Side-chain edits in a minibinder against ApaG

An arginine projects from a strand of the bacterial protein ApaG, a conspicuous charge on a surface rich in valines, glutamines and aromatic rings. A helical minibinder of 71 residues is modelled against this face.

Target sequence: MSEATTRDIRVIVQSQYLPAQSDPPHCWFFVYQVTIDNLSQDPVQLLSREWVITDGEGHTERVRGPGVVGQQPRIDPGETFQYVSGCPLSTPIGTMGGNYTMRLDNGDTFAATIGTFVLKDPMSMN

Starting binder: EKKDYQFSPKARKKFLEFGKEMGNPELIFEALGEYLKILYEDSKNLSEEELKAKEEEYEKKAEKILKRMKQ

Predicted complex (target, then binder):
Amino acid sequence: MSEATTRDIRVIVQSQYLPAQSDPPHCWFFVYQVTIDNLSQDPVQLLSREWVITDGEGHTERVRGPGVVGQQPRIDPGETFQYVSGCPLSTPIGTMGGNYTMRLDNGDTFAATIGTFVLKDPMSMN
Amino acid sequence: EKKDYQFSPKARKKFLEFGKEMGNPELIFEALGEYLKILYEDSKNLSEEELKAKEEEYEKKAEKILKRMKQ
Repeated sequence: MSEATTRDIRVIVQSQYLPAQSDPPHCWFFVYQVTIDNLSQDPVQLLSREWVITDGEGHTERVRGPGVVGQQPRIDPGETFQYVSGCPLSTPIGTMGGNYTMRLDNGDTFAATIGTFVLKDPMSMN
Repeated sequence: EKKDYQFSPKARKKFLEFGKEMGNPELIFEALGEYLKILYEDSKNLSEEELKAKEEEYEKKAEKILKRMKQ
């Protein structure tokens, strides 16, 4: 789990290992749920995401793309947006973190932090 | 490789409706996990354009997963 707040945009991430969808030692499959709370007084538009993913061998991958789950949601003051996505790892442990680029109605942008969280097969000896 | 997958708004809507109906978050995660794993496996050999062209097929797979989870 992680929680980070940037300019009153709170990003909470919860993850879960899915053994039924995994194939050790070839693939460890995780799902993660993101909750984005707009605690500010300003609407924001989620434009893009950046994920920094590190596996148990220290290999880091950066994933960038427009929006999330095929959307660029607008999140009004007091509103929450939630989604679930998946992350395959080649090791039983790793980390994820990053940011969302948010746009204010005046056209200014800022990066909302995604706090780094651990992905772990609970049965792993590491 | 892709680590966070895009799926159609129609598929997302089905999983949200299932979540409201069942009220059990572990079932939602299992259903979504199965669906996302199918997308991951296909993405190894298909481009984003090819995945998008198969959108109706993936929607049917989502319906199948959800139907099975309802019992």

The binder's N-terminal loop runs past target R49, V63 and V69, its first helix reaches target Q82, and its second lies across target F29, V31 and V84. Structures and binding outcomes alike are predictions from modelled interfaces, not measurements. Each mutant is made from, and compared with, the incumbent, the best design so far.

1. F7→M changes a binder loop residue whose ring rests on target V69. The edit is predicted to improve binding greatly, and this mutant becomes the incumbent. Methionine keeps that contact, while binder Q6 reaches target R49 and binder P9 meets target G70. A slimmer, flexible side chain probably lets the loop settle more comfortably.

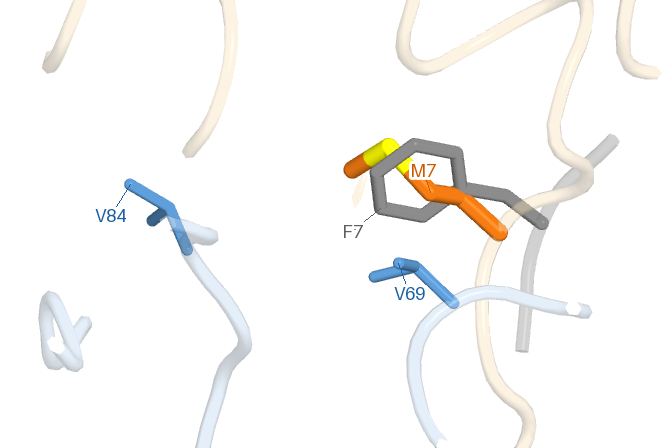
F7→M beside target V69 and V84, with the old side chain gray, the new one orange and target residues blue. Dashes in these pictures mark polar contacts in a single prediction; a bond that most other predictions lack is treated as absent in the text.

2. M7→Q/L36→H replaces the methionine on target V69 and a second-helix leucine lying against target F29, V84 and S85. The pair is predicted to impair binding severely. No reliable pose emerges, so there are no new contacts to read. Both edits bring polar groups to greasy surfaces, and either could be responsible.

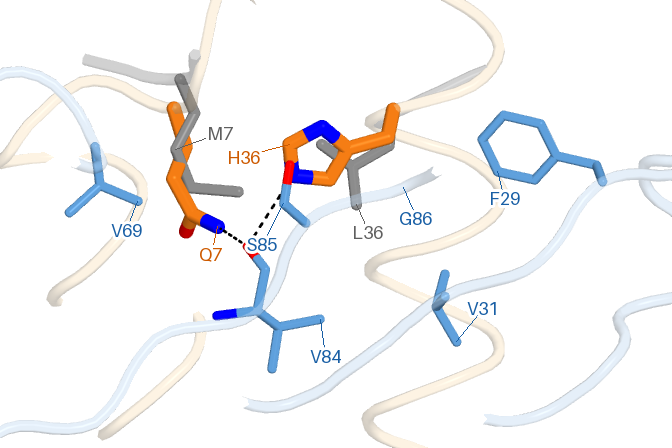
M7→Q/L36→H with target F29, V31, V69, V84 and S85.

3. F29→P/K37→R alters the second helix, where binder F29 touches target Q16 and Q33, and binder K37 lies along target F29 and hydrogen-bonds to the backbone of target Q21. Predicted binding is greatly impaired, and the binder cannot be placed with confidence. Proline removes an aromatic ring and may distort the helix, though its effect cannot be separated from the arginine's.

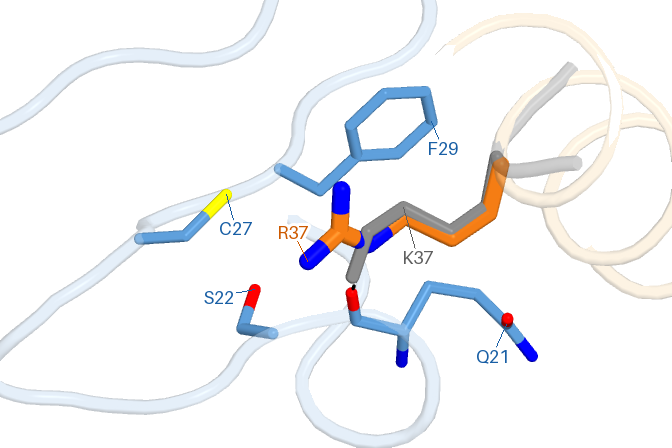
K37→R near target Q21, S22, C27 and F29.

4. D4→M replaces a loop aspartate that forms a salt bridge and a backbone hydrogen bond with target R49 and also touches target V63. This is predicted to impair binding. Methionine retains only the valine contact, suggesting that extra hydrophobic surface does not repay the loss of the charge pair.

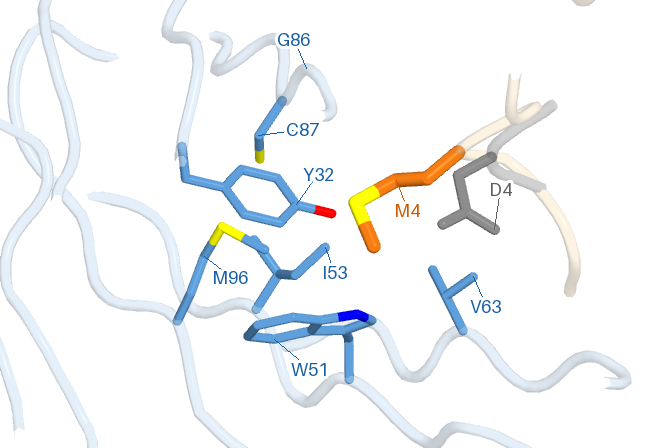
D4→M among target Y32, W51, I53 and V63.

5. D4→F puts an aromatic ring in place of the same partner of target R49. Here the predicted impairment is large. The ring finds target I53 and V63 but leaves the arginine without its salt bridge. It may fare worse than methionine because a rigid ring is harder to accommodate.

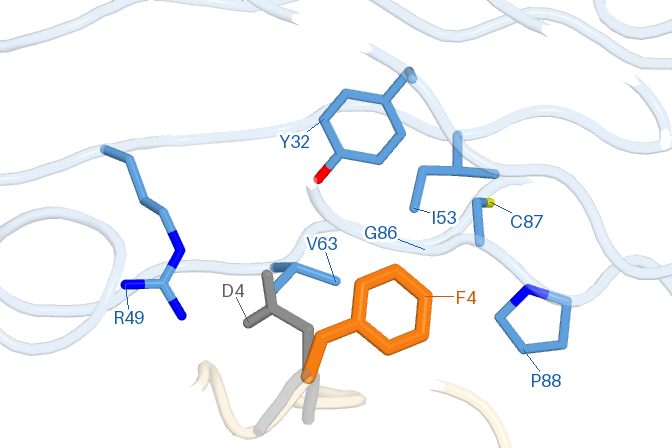
D4→F with target R49, I53, V63 and P88.

6. E1→M changes the binder's first residue, which has no stable contact with the target. Predicted binding is essentially unchanged, and the edit is not kept. Methionine does reach target V63, but a contact made by a presumably mobile chain end may be worth little.

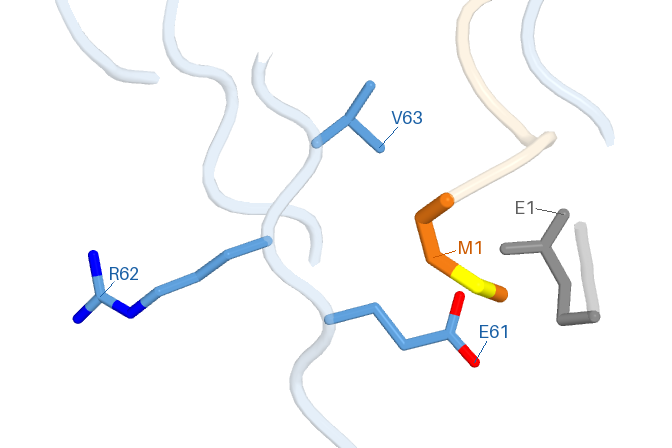
E1→M near target E61, R62 and V63, with the old binder laid onto the new pose.

7. R12→N/P25→I edits the first and second helices. Binder R12 touches target V69 and F81 and hydrogen-bonds to the backbone of target Q82, while the proline has no consistent partner. Together the edits are predicted to improve binding, and both are carried forward. Asparagine sits against target V69 and Y83, keeps the hydrogen bond and also bonds to the backbone of target V84. Isoleucine meets target Q14 and Q33. Either a short amide reading the strand's backbone or the added packing could explain the gain.

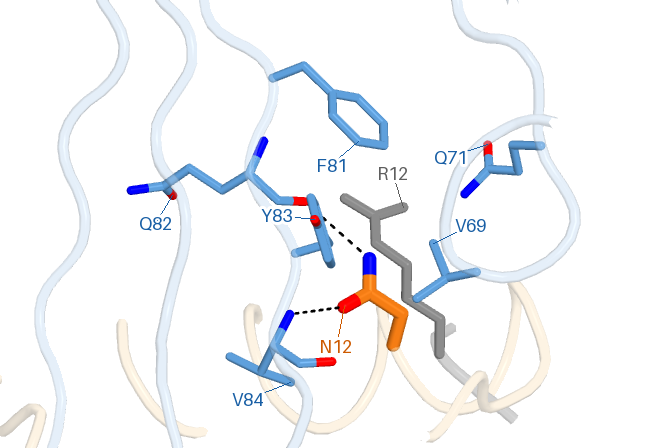
R12→N beside target V69, F81, Q82, Y83 and V84.

8. L32→K exchanges a second-helix leucine seated on target V31 and V84. The mutant is predicted to bind far more weakly. Lysine holds on to target V84 but loses V31, and binder N12 lets go of target Q82 and Y83. New hydrogen bonds from binder D4 do not compensate. The likely cost is burying a charge against the valines.

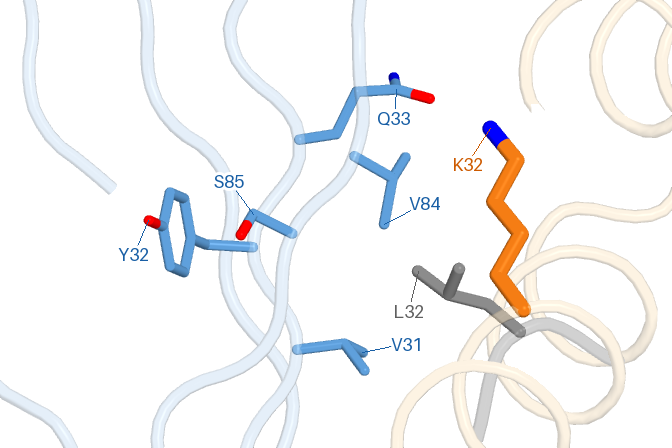
L32→K facing target V31, Q33 and V84.

9. D4→V/K37→W replaces the aspartate paired with target R49 and the lysine on target Q21 and F29. A large impairment of binding is predicted. Valine touches target Y32, W51 and V63 but cannot form the salt bridge. Tryptophan stays against target Q21, without the hydrogen bond or the contact with target F29. The result fits the earlier position 4 mutants, although both edits may contribute.

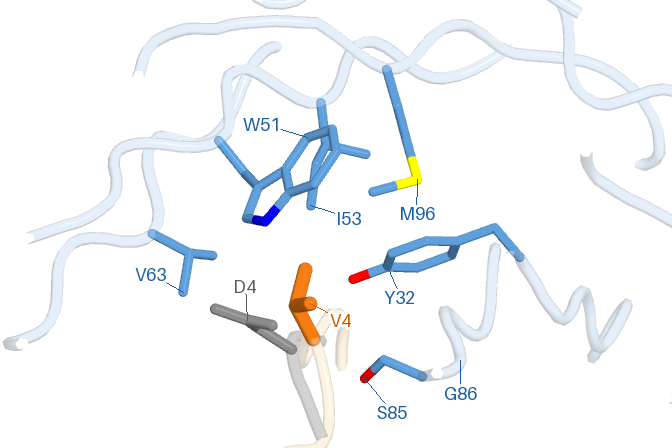
D4→V among target Y32, W51, I53 and V63.

10. M7→F/E56→K restores phenylalanine where methionine now touches target V84, and reverses a third-helix charge with no steady target partner. This combination is predicted to impair binding sharply. The ring still touches target V84 and the lysine stays unengaged, so the contacts offer no explanation. The first mutant makes phenylalanine the likelier culprit.

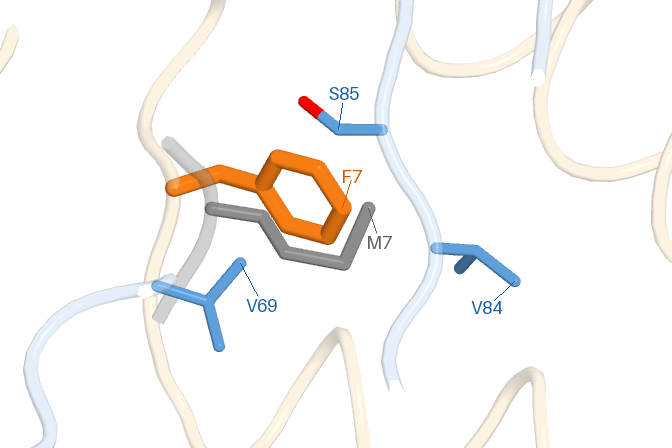
M7→F beside target V69, V84 and S85.

11. I28→M changes a second-helix residue that only grazes target Q33 and V84. Binding is predicted to improve, making this the new incumbent. Methionine settles on target V84, and binder L16 gains contacts with target Q33, Y83 and V84, though some contacts elsewhere lapse. The longer, unbranched chain may help both helices seat on the sheet.

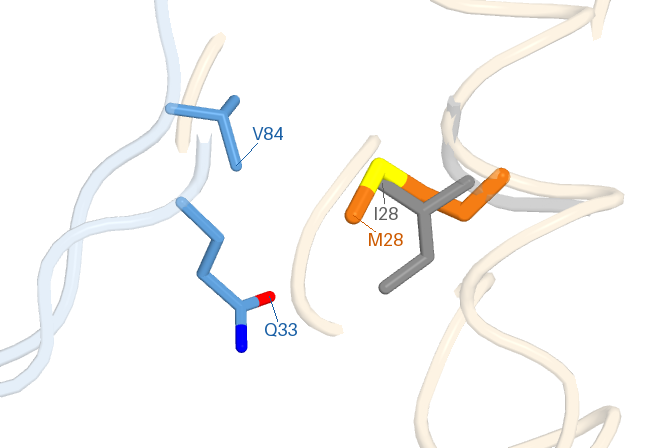
I28→M with target Q33 and V84.

12. K2→R/Q6→L edits the loop, where the lysine has no lasting contact and the glutamine touches target R49 and V69, hydrogen-bonding to the latter's backbone. Predicted binding holds level, so the incumbent stays. Arginine forms a salt bridge with target E61, bonds to the backbone of target P88 and touches target I53 and V63, while leucine disengages. Gains and losses plausibly cancel.

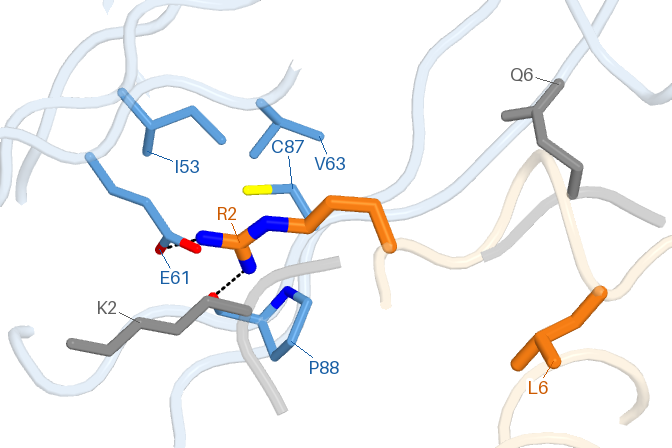
K2→R/Q6→L with target I53, E61, V63 and P88, the old binder overlaid on the new pose.

13. E1→G/M28→R changes the terminal glutamate, which brushes target P88, and the methionine on target V84. The edits are predicted to impair binding heavily. Glycine only skims target E61. Arginine trades the valine contact for a hydrogen bond to target Q33, and binder L16 loses target Q33 and Y83. Since position 1 tolerates an earlier edit, a charge disrupting this hydrophobic cluster seems the more probable cause.

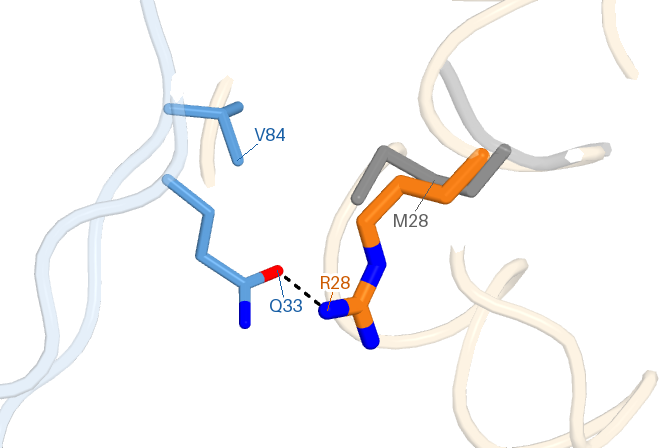
M28→R beside target Q33 and V84.

14. N12→Y replaces the asparagine that lies on target V69 and Y83 and bonds to the backbone of target V84. Predicted binding falls steeply. Tyrosine keeps these contacts and even bonds to the backbone of target Q82, so its own contacts do not explain the result. Its bulk may shift the binder, since binder Y5 loses its backbone bond to target S85 and binder L16 leaves target Q33 and Q82.

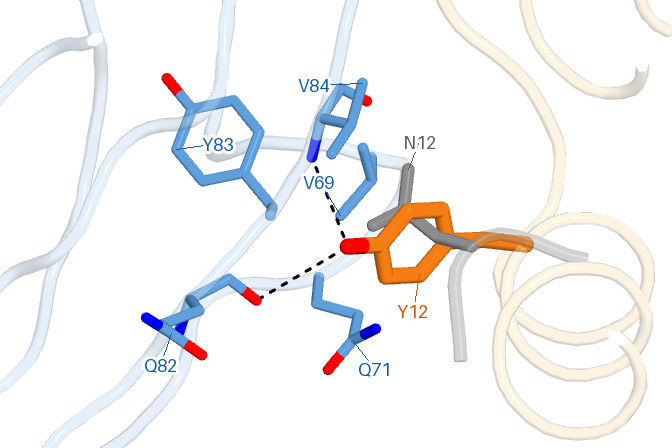
N12→Y with target V69, Q82, Y83 and V84.

15. L51→F alters a third-helix leucine with no regular target contact. The edit is predicted to leave binding about the same and is not retained. Some contacts shift elsewhere, but the ring also stays clear of the target, which probably explains the indifference.

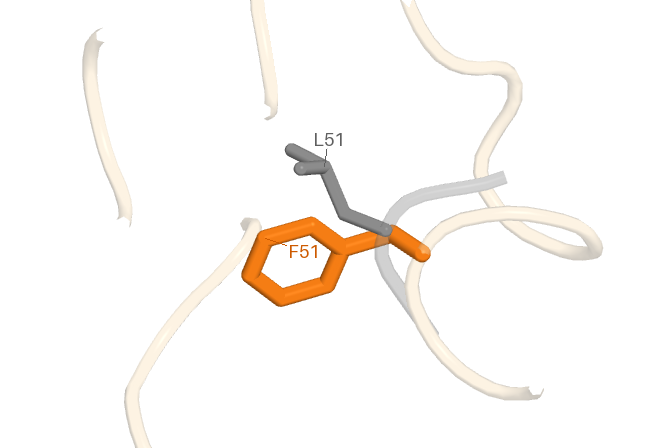
L51→F, with no target residue close enough to be drawn.

16. K2→A/N12→F trims the unengaged loop lysine and replaces the asparagine bonded to the backbone of target V84. Binding is predicted to be much impaired, and no trustworthy pose results. The tyrosine mutant suggests that a large ring fits poorly at position 12, but the alanine is not tested alone.

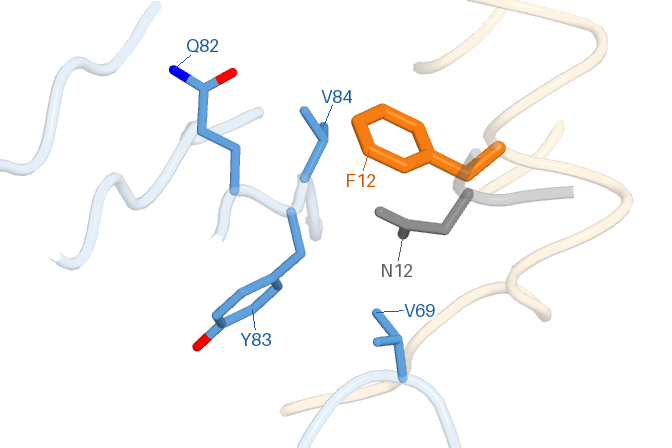
N12→F near target V69, Q82, Y83 and V84.

17. E34→R reverses the charge of a second-helix residue that scarcely reaches target Q21. No appreciable change in binding is predicted, and the incumbent stands. Arginine makes the same glancing contact, so charge appears to matter little at this rim.

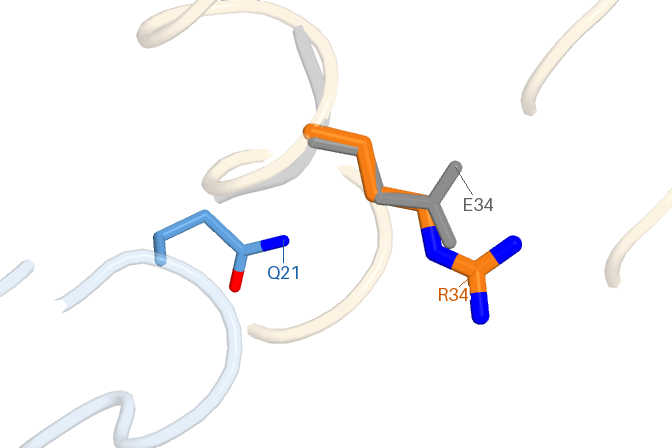
E34→R beside target Q21.

18. E34→T puts a small, neutral side chain in place of that glutamate near target Q21. Predicted binding is again about level, and the edit is not adopted. Threonine remains marginal to the interface, and the contacts gained and lost elsewhere seem to balance.

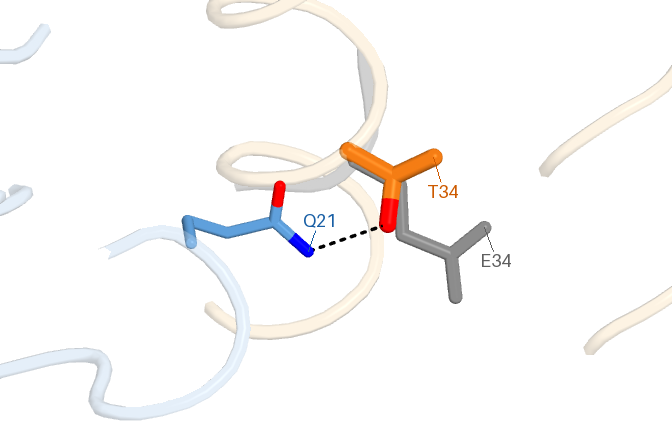
E34→T beside target Q21.

The best design overall is mutant 11, carrying F7→M/R12→N/P25→I/I28→M. It is predicted to bind far better than the starting binder, and its interface is modelled with confidence.

Final binder: EKKDYQMSPKANKKFLEFGKEMGNIELMFEALGEYLKILYEDSKNLSEEELKAKEEEYEKKAEKILKRMKQ

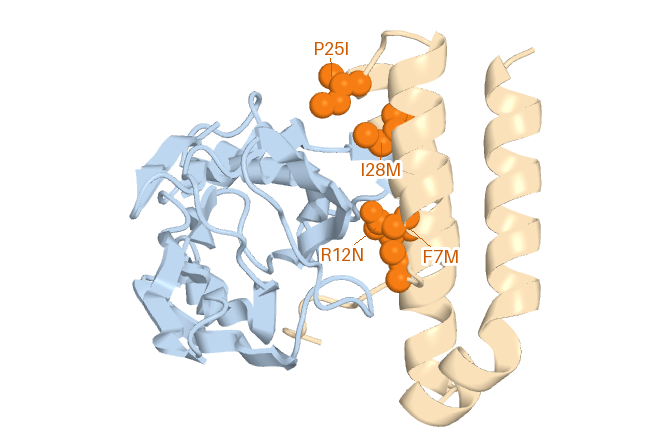
The whole final complex, with the target pale blue, the binder pale orange and side chains that differ from the start as orange spheres.

The predictions favor a hydrophobic centre on the binder's second helix: methionine at 28 on target V84, leucine at 32 on target V31 and V84, and, less directly supported, leucine at 36 on target F29. In the binder's loop they favor aspartate at 4, paired with target R49, and methionine over phenylalanine at 7. Binder position 12 suits a small amide that can hydrogen-bond to the target's backbone, although its gain over arginine comes together with isoleucine at 25. Binder F29 and K37 look worth keeping, on the evidence of paired edits only.

Binder positions 1, 34 and 51 tolerate the single edits tried. What the predictions disfavor in the binder is a positive charge against the target's central valines, an aromatic ring at 7 or 12, a hydrophobic replacement for the aspartate at 4, and probably proline at 29.